# Mutating a minibinder along the strands of an archaeal JAB1/MPN/MOV34 domain

An exposed β-strand poses a chemical problem: its backbone amides must trade water for well-aligned hydrogen bonds, while the partner's side chains fit among nonpolar and charged neighbours. Here such strands belong to a JAB1/MPN/MOV34 metalloenzyme domain-containing protein from a Thermoproteota archaeon, and the partner is a 73-residue minibinder. All structures and binding effects come from computation, and none is measured.

Target sequence: MSLDEVLSIEIPKEQMESLLEESRKSSEEIEALLFGKFEGRRAVVTSVKMLKYSERSSSHFLINPFFLSKSLLEADEIGLELVGIFHSHPAPPRPSVLDLKFMELNPVVWVIADSTKMEVKAYFWLEAP

Starting binder: MIVSVDEDGSVTFDEPALDERMDPESREELLRILREILADPSLSPRERARRLMRALREFVGFAFEIPLRVVDQ

Here is the predicted structure of the unmutated complex.
């Protein structure tokens, strides 16, 4: 997948509600993989895969690399791509310092939720020219 | 650095990532330069963007906020 710039993301209501509900009730920050397709510069989410705590990685990786690889292969078999990553934390819906590090390494859409106010925003990483 | 665009078109700037990527002296100098560019009322939006990009060229990208739409299926 080669993307210069992604201009928007859309997520089905039921899946967004499920992500937000899990974020609200979880005592830990949650992560999810957002699968779908790019339609031009628009990311269209059709499937969400929430990560269990055991599928999260250490502080050096956001997501367990073996689990990520398996998930990407499974999605590819049914014609879906990773278009985004969902992340929640008990802070404003903006990338933390650690999130920015992961965004640089994983330049897909990042959907970030404030798990206390249930507010969500989306971001895309652009490298300086 | 995080660049956000509010509903009224305002642009905001946040530099939390810079602390991890630069030595302290370089980080302080870069932040000083960025603040001067952002505060300069004589710059057009295009010139401001060009100067910001030049200053950030070496080490930093942007987390750019994009529209998120929740849709019925």
């Amino acid at each position: 997948m080669s993307l210069d710039e992604v201009l928007s993301i859309e997520i089905p209501k039921e899946q967004m509600e499920s992500l937000l509900e899990e974020s609200r009730k979880s005592s830990e920050e949650i992560e999810a993989l957002l699968f779908g397709k790019f339609e031009g510069r628009r990311a269209v989410v059709t499937s969400v895969k929430m990560l269990k705590y055991s599928e999260r990685s250490s502080s050096h990786f956001l997501i367990n690399p073996f689990f990520l690889s398996k998930s990407l292969l499974e999605a590819d078999e049914i014609g879906l791509e990773l278009v985004g990553i969902f992340h929640s934390h008990p802070a404003p819906p903006r990338p933390s310092v650690l999130d920015l590090k992961f965004m640089e390494l994983n330049p897909v859409v990042w959907v970030i939720a404030d798990s206390t106010k249930m507010e969500v925003k989306a971001y895309f990483w652009l490298e300086a020219p | 650095m995080i660049v956000s665009v509010d509903e009224d078109g305002s642009v905001t700037f946040d530099e939390p990532a810079l602390d991890e990527r630069m030595d302290p002296e370089s980080r302080e100098e870069l932040l000083r330069i960025l603040r001067e560019i952002l505060a300069d009322p004589s710059l057009s939006p295009r010139e401001r963007a060009r100067r910001l990009m030049r200053a950030l060229r070496e080490f930093v990208g942007f987390a750019f906020e994009i529209p998120l739409r929740v849709v019925d299926q």

Binder residues 62–66 run along target residues 122–126, and binder residues 67–71 pair with target residues 9–13. Each candidate is built on the incumbent, the best design so far, and compared with it. Mutations are always in the binder, and the contact partners named are the target's.

## Gly61 to Ser

Gly61, in the loop before the binder's third strand, only grazes target residues Trp125 to Ala128. Following its mutation to Ser, the complex shows improved predicted binding, and this candidate becomes the incumbent. Ser61 rests against Trp125 and Glu127 and hydrogen-bonds to the backbone of Ala128, which probably anchors the loop.

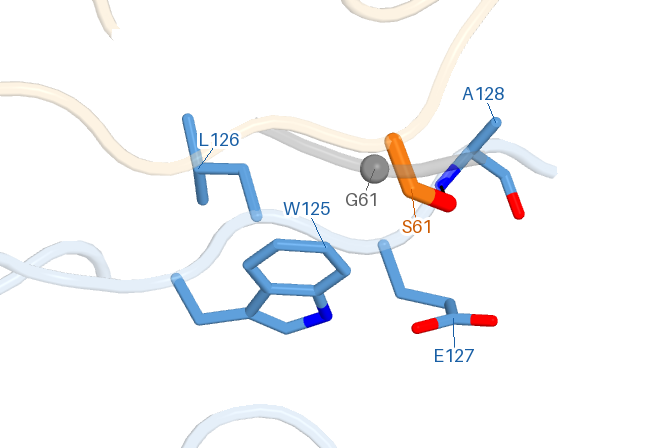
Gly61 to Ser beside target Trp125, Glu127 and Ala128, with the old side chain gray, the new one orange and target residues blue. These views use one predicted model apiece and draw its polar contacts as dashes; the text counts only contacts that most of the models share.

## Leu68 to Ile

Leu68, on the fourth strand, sits among target Ile9, Met16, Val111 and Ala122. With Ile there, the binder may well bind less avidly, by prediction, so Leu stays. The candidate has no reliable modelled placement. Since the residues are isomers, shape is the likely cause.

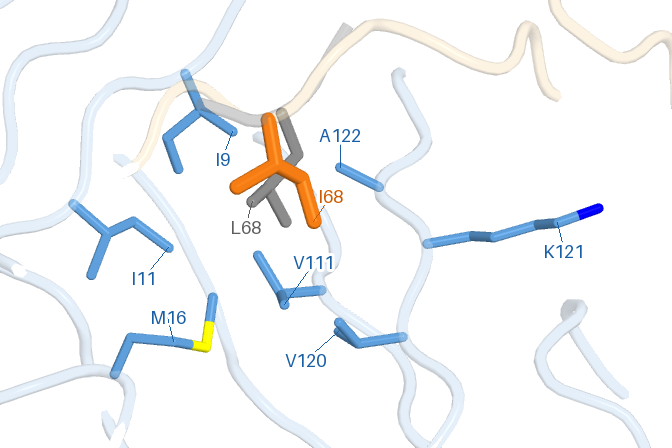
Leu68 to Ile among target Ile9, Met16, Val111 and Ala122.

## Ile66 to Leu

Ile66, in the loop between those strands, contacts target Leu7, Ser8, Val109 and Ala122 to Phe124. The Leu variant's predicted binding is on par with the incumbent's, and Ile remains. Leu66 keeps these neighbours and the backbone hydrogen bond to Ala122, and adds Ile9. Either aliphatic shape seems to fit.

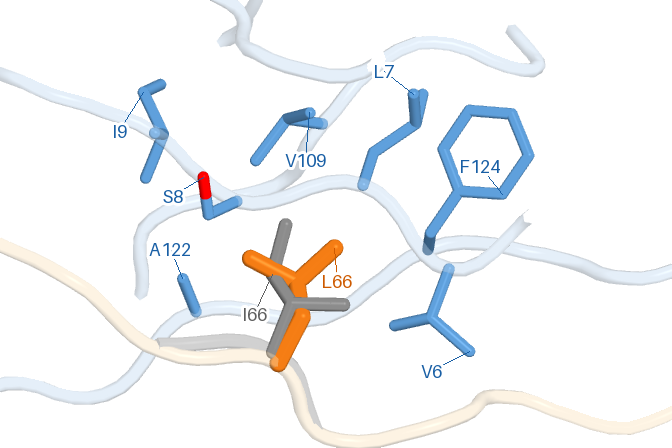
Ile66 to Leu near target Leu7, Ile9, Val109 and Phe124.

## Ile66 to Arg

The same Ile66, lying against target Leu7, Val109 and Phe124, now becomes Arg. The predicted outcome is a large loss, and the candidate is dropped. Its position on the target is uncertain, but forcing a long, charged side chain into nonpolar surroundings is probably costly.

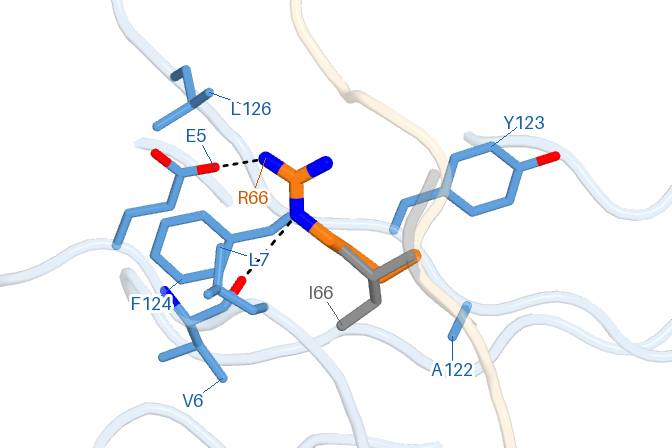
Ile66 to Arg near target Leu7, Ala122 and Phe124.

## Glu65 to Arg and Leu68 to Tyr

Glu65, on the third strand, touches target Lys121 and Tyr123, while Leu68 occupies the pocket by Ile9 and Met16. Scored against the incumbent, the double variant's computed binding is far worse, and neither mutation is kept. No dependable complex emerges. Arg could repel Lys121 and Tyr could crowd the pocket, but their effects cannot be separated.

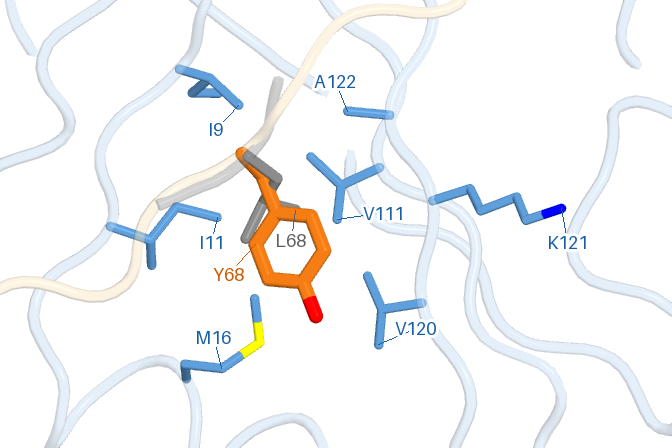
Leu68 to Tyr among target Ile9, Met16, Val111 and Val120.

## Phe64 to Leu and Arg69 to Glu

Phe64 lies against target Phe124 and bonds to its backbone; Arg69 pairs through its backbone with Ile9 and Ile11. Our model suggests that Leu64 and Glu69 together enhance recognition of the target, and both carry forward. The backbone bonds persist, Leu64 leans on Leu126, and binder Glu65 gains a salt bridge to Lys121. Better local fit may outweigh placing Glu69 near the like-charged Glu10, though this candidate isolates neither mutation.

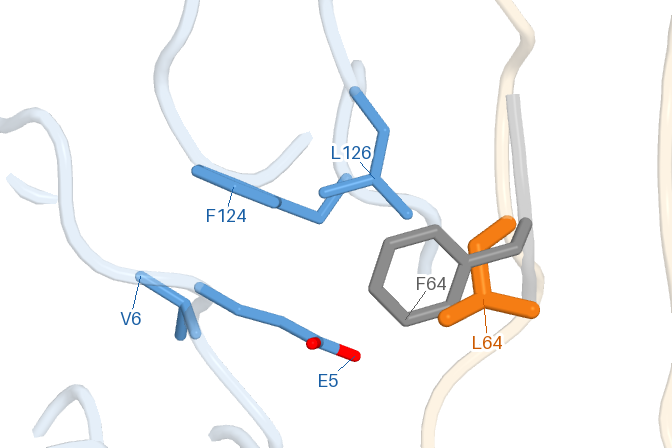
Phe64 to Leu beside target Phe124 and Leu126.

## Phe62 to Ala

Phe62, on the third strand, meets target Leu126 through both its ring and a backbone hydrogen bond. Following the mutation to Ala, the complex shows impaired predicted binding, so Phe stays. The backbone bond survives, but the side-chain contact goes, as does binder Arg57's contact with Leu126. Despite new contacts near Leu7, the ring's nonpolar cover seems to be missed.

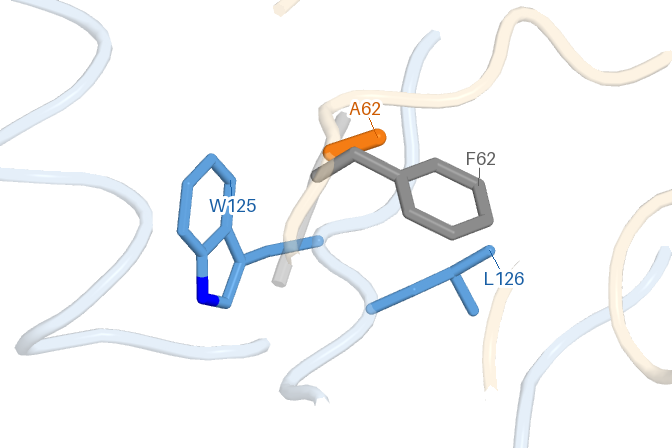
Phe62 to Ala beside target Trp125 and Leu126.

## Leu68 to Glu

Leu68 now touches target Ile9, Met16, Val111, Val120 and Ala122. With Glu in its place, the binder is expected to bind far less avidly, and the incumbent stands. The model cannot place the candidate with confidence. A carboxylate would probably give up its water here without finding a compensating partner.

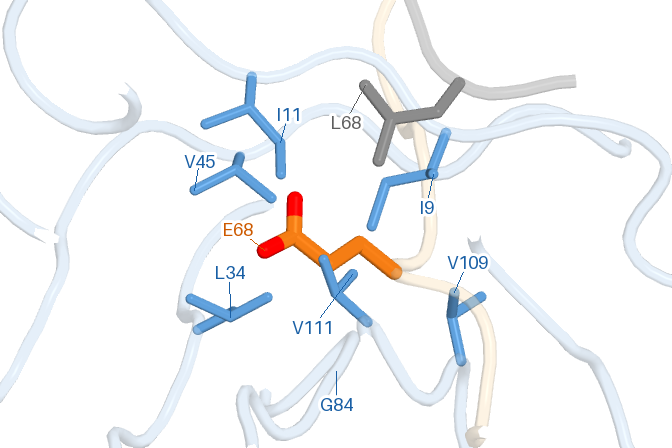
Leu68 to Glu, with the variant overlaid on the earlier design's pose, near target Ile9, Ile11, Val109 and Val111.

## Ile2 to Val and Met22 to Leu

Ile2, on the first strand, contacts target Arg94, Pro95 and Tyr123; Met22, in a loop, has no consistent partner. This variant's predicted binding is stronger than the incumbent's, and it takes over. Val2 retains those contacts and adds Leu100, while Leu22 also makes no lasting contact. A snugger fit at position 2 or an effect on the binder's fold could be responsible.

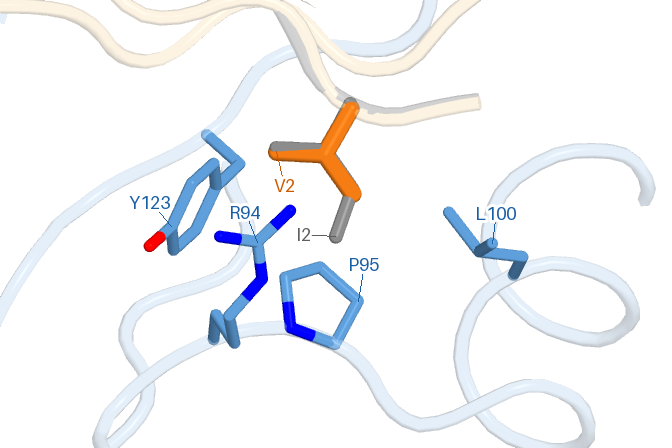
Ile2 to Val near target Arg94, Pro95, Leu100 and Tyr123.

## Glu69 to Lys and Val70 to Thr

On the fourth strand, Glu69 bonds to the backbone of target Ile9 and Ile11, and Val70 touches Lys13 and Met16. The predicted outcome for the pair is a wash, and neither is adopted. All these contacts remain, plausibly because backbone pairing needs no particular charge and Thr resembles Val in shape.

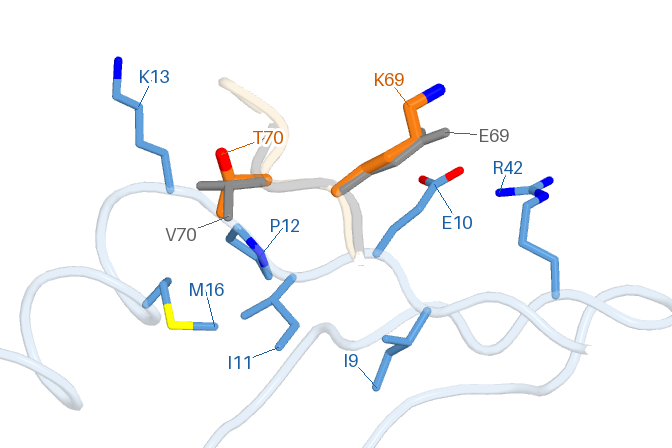
Glu69 to Lys and Val70 to Thr along target Ile9, Ile11, Lys13 and Met16.

## Leu68 to Ile in the updated binder

Leu68 still sits among target Ile9, Met16, Val111, Val120 and Ala122. Scored against the present incumbent, the Ile variant's computed binding is far worse, and Leu is retained. Ile68 picks up Ile11 and Lys121 but loses Val111. Branching next to the backbone may suit this pocket poorly.

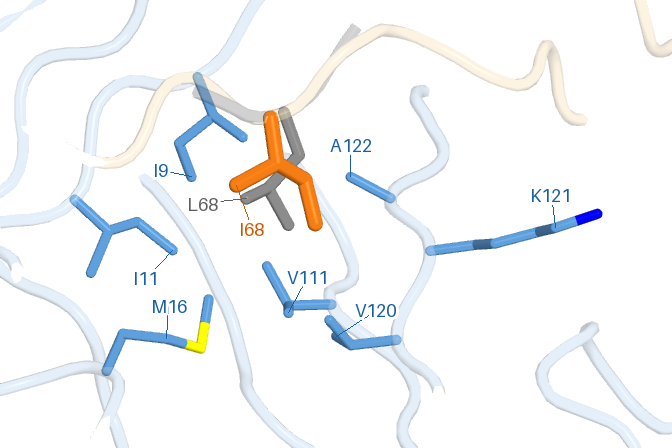
Leu68 to Ile among target Ile9, Ile11, Val111 and Lys121.

## Met53 to Ile

Met53, in the third helix, makes no persistent contact with the target. Our model suggests that Ile here enhances recognition, and this candidate becomes the incumbent. Ile53 only brushes target Leu3 and Leu126, too lightly to explain the gain well. A less flexible side chain might help organize the binder's surface.

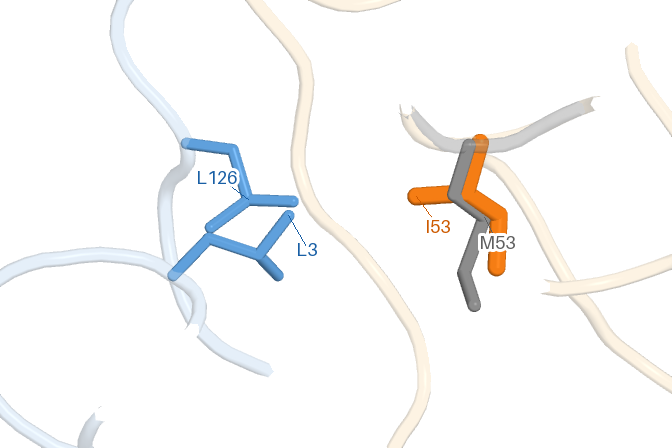
Met53 to Ile near target Leu3 and Leu126.

## Ile66 to Phe and Pro67 to Thr

Ile66 lies among target Leu7, Val109 and Phe124, and Pro67 hydrogen-bonds through its backbone to Ile9. Following both mutations, the complex shows impaired predicted binding, and the pair is discarded. Phe66 adds Val6 and Ile9, and Thr67 adds Ser8, so lost contacts are not the explanation. Either the ring's bulk or the loss of proline's rigidity could be.

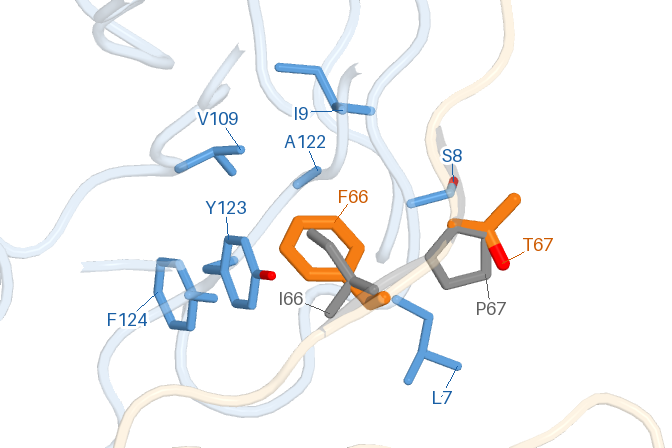
Ile66 to Phe and Pro67 to Thr near target Leu7, Ser8, Ile9 and Phe124.

## Ile66 to Leu in the updated binder

Ile66 has the same neighbours, including target Leu7, Val109 and Phe124. With Leu alone substituted, the binder is expected to bind about as before, and Ile stays. Leu66 adds Val6, while binder Ala63 loses Trp125. Again, similar size and nonpolar character seem sufficient.

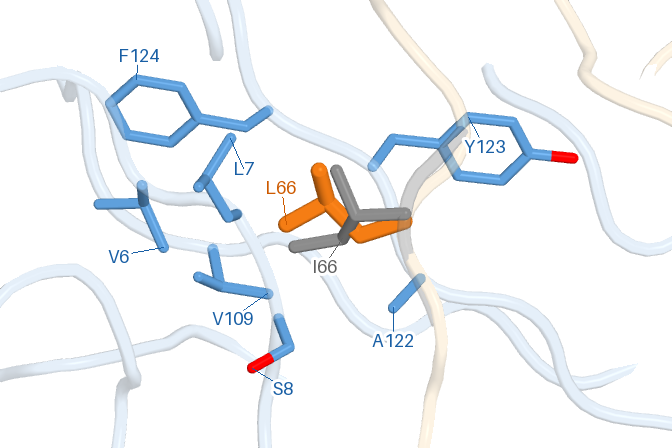
Ile66 to Leu near target Val6, Leu7, Val109 and Phe124.

## Leu68 to His

Leu68 spans target Ile9, Met16, Val111, Val120 and Ala122. The His variant's predicted binding is on par with the incumbent's, which is kept. Of those partners, His68 touches only Val120. The contacts do not explain this tolerance, which warns against reading the pocket as strictly requiring leucine.

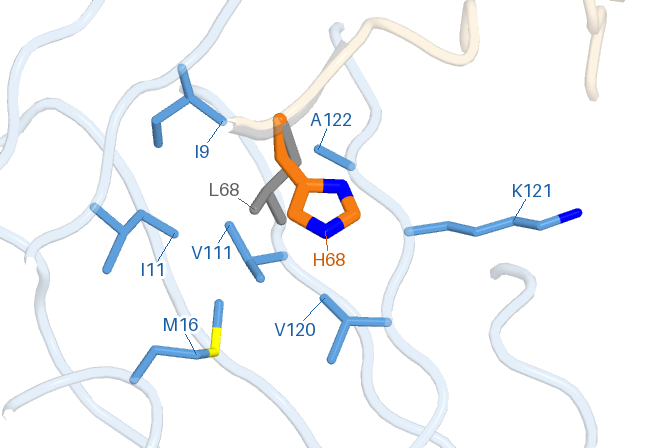
Leu68 to His among target Ile9, Met16, Val111 and Val120.

## Arg57 to Tyr

Arg57, in the third helix, rests on target Leu3 and Leu126 and hydrogen-bonds to the backbone of Glu127. The predicted outcome for Tyr is a large loss, so Arg stays. Tyr57 gives up all of these for a hydrogen bond to Glu104, and contacts shift elsewhere too. Arginine's flexible chain and polar tip probably secure this end of the interface in a way the ring cannot.

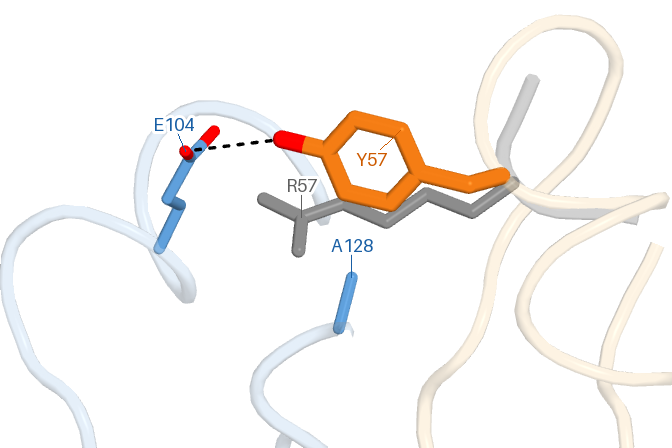
Arg57 to Tyr near target Glu104 and Ala128, with the old binder overlaid on the new pose.

## Glu69 to Arg

Glu69 pairs with the backbone of target Ile9 and Ile11 and touches the like-charged Glu10. Scored against the incumbent, the Arg variant's computed binding is roughly equivalent, and Glu remains. Arg69 keeps the pairing and forms a salt bridge to Glu10, which water may screen. This hints that the earlier gain with Leu64 and Glu69 owes more to Leu64.

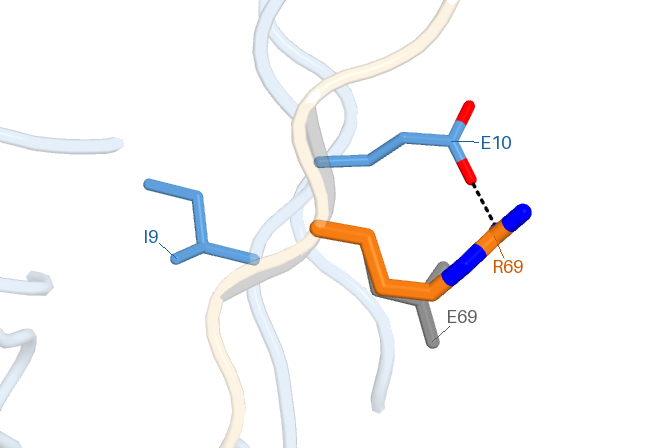
Glu69 to Arg beside target Ile9 and Glu10.

## Ser61 to Asp and Ala63 to Met

Ser61 touches target Trp125 and Glu127 and bonds to the backbone of Ala128; Ala63, on the third strand, meets Met103 and Trp125. Our model suggests that the pair greatly hinders recognition, and both are dropped. Asp61 keeps serine's contacts, and Met63 adds Tyr123 and Phe124. Repulsion from Glu127 or crowding by Met is plausible, but neither is isolated.

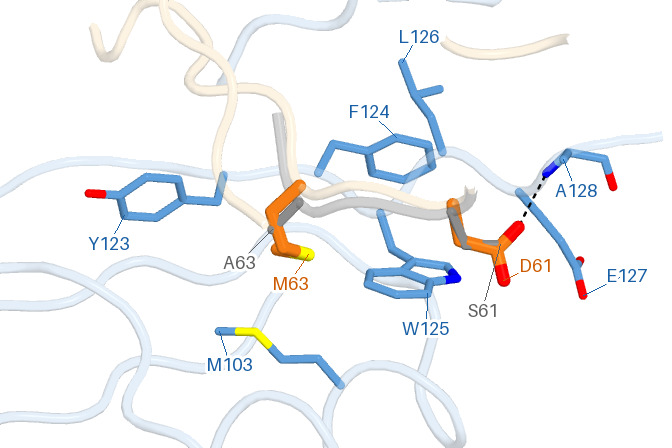
Ser61 to Asp and Ala63 to Met near target Met103, Tyr123, Trp125 and Glu127.

## Ser61 to Lys

Ser61, hydrogen-bonded to the backbone of target Ala128, now changes alone. Following its mutation to Lys, the complex shows impaired predicted binding, and Ser stays. Lys61 still touches Trp125 and Glu127 but trades the hydrogen bond for a salt bridge to Glu104, apparently a poor exchange.

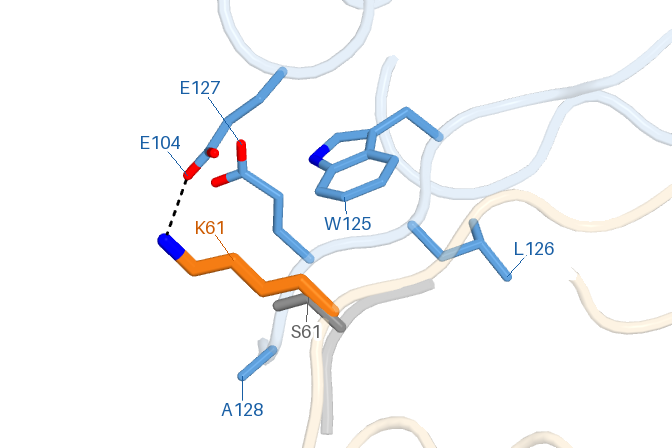
Ser61 to Lys near target Glu104, Trp125, Glu127 and Ala128.

## What this target wants from a binder

The best design carries Ile2 to Val, Met22 to Leu, Met53 to Ile, Gly61 to Ser, Phe64 to Leu and Arg69 to Glu. Its predicted binding is far better than the starting binder's, and its interface is modelled with confidence.

Final binder: MVVSVDEDGSVTFDEPALDERLDPESREELLRILREILADPSLSPRERARRLIRALREFVSFALEIPLEVVDQ

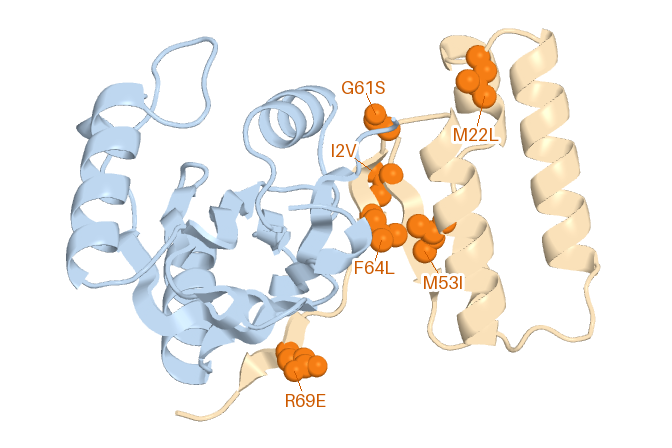
The final complex, with the target pale blue, the binder pale orange and side chains that differ from the start as orange spheres.

The predictions favor backbone pairing from binder residues 62–71 to both target strands, supported by well-fitted nonpolar side chains. Binder position 66 takes Ile or Leu, with Arg to be avoided. Position 68 favors Leu over Ile or Glu, although His is unexpectedly tolerated. Position 69 accepts either charge.

Around target Leu126, the predictions favor binder Phe62 over Ala, Arg57 over Tyr, Ile53 over Met and probably Leu64 over Phe. Position 61 does best with small, neutral Ser, which reaches the target's backbone. Binder Val2, Ala63 and Glu65 complete the modelled interface, though none is tested alone. Extra contacts or salt bridges are not worth pursuing at the expense of fit or of hydrogen bonds to the target's backbone.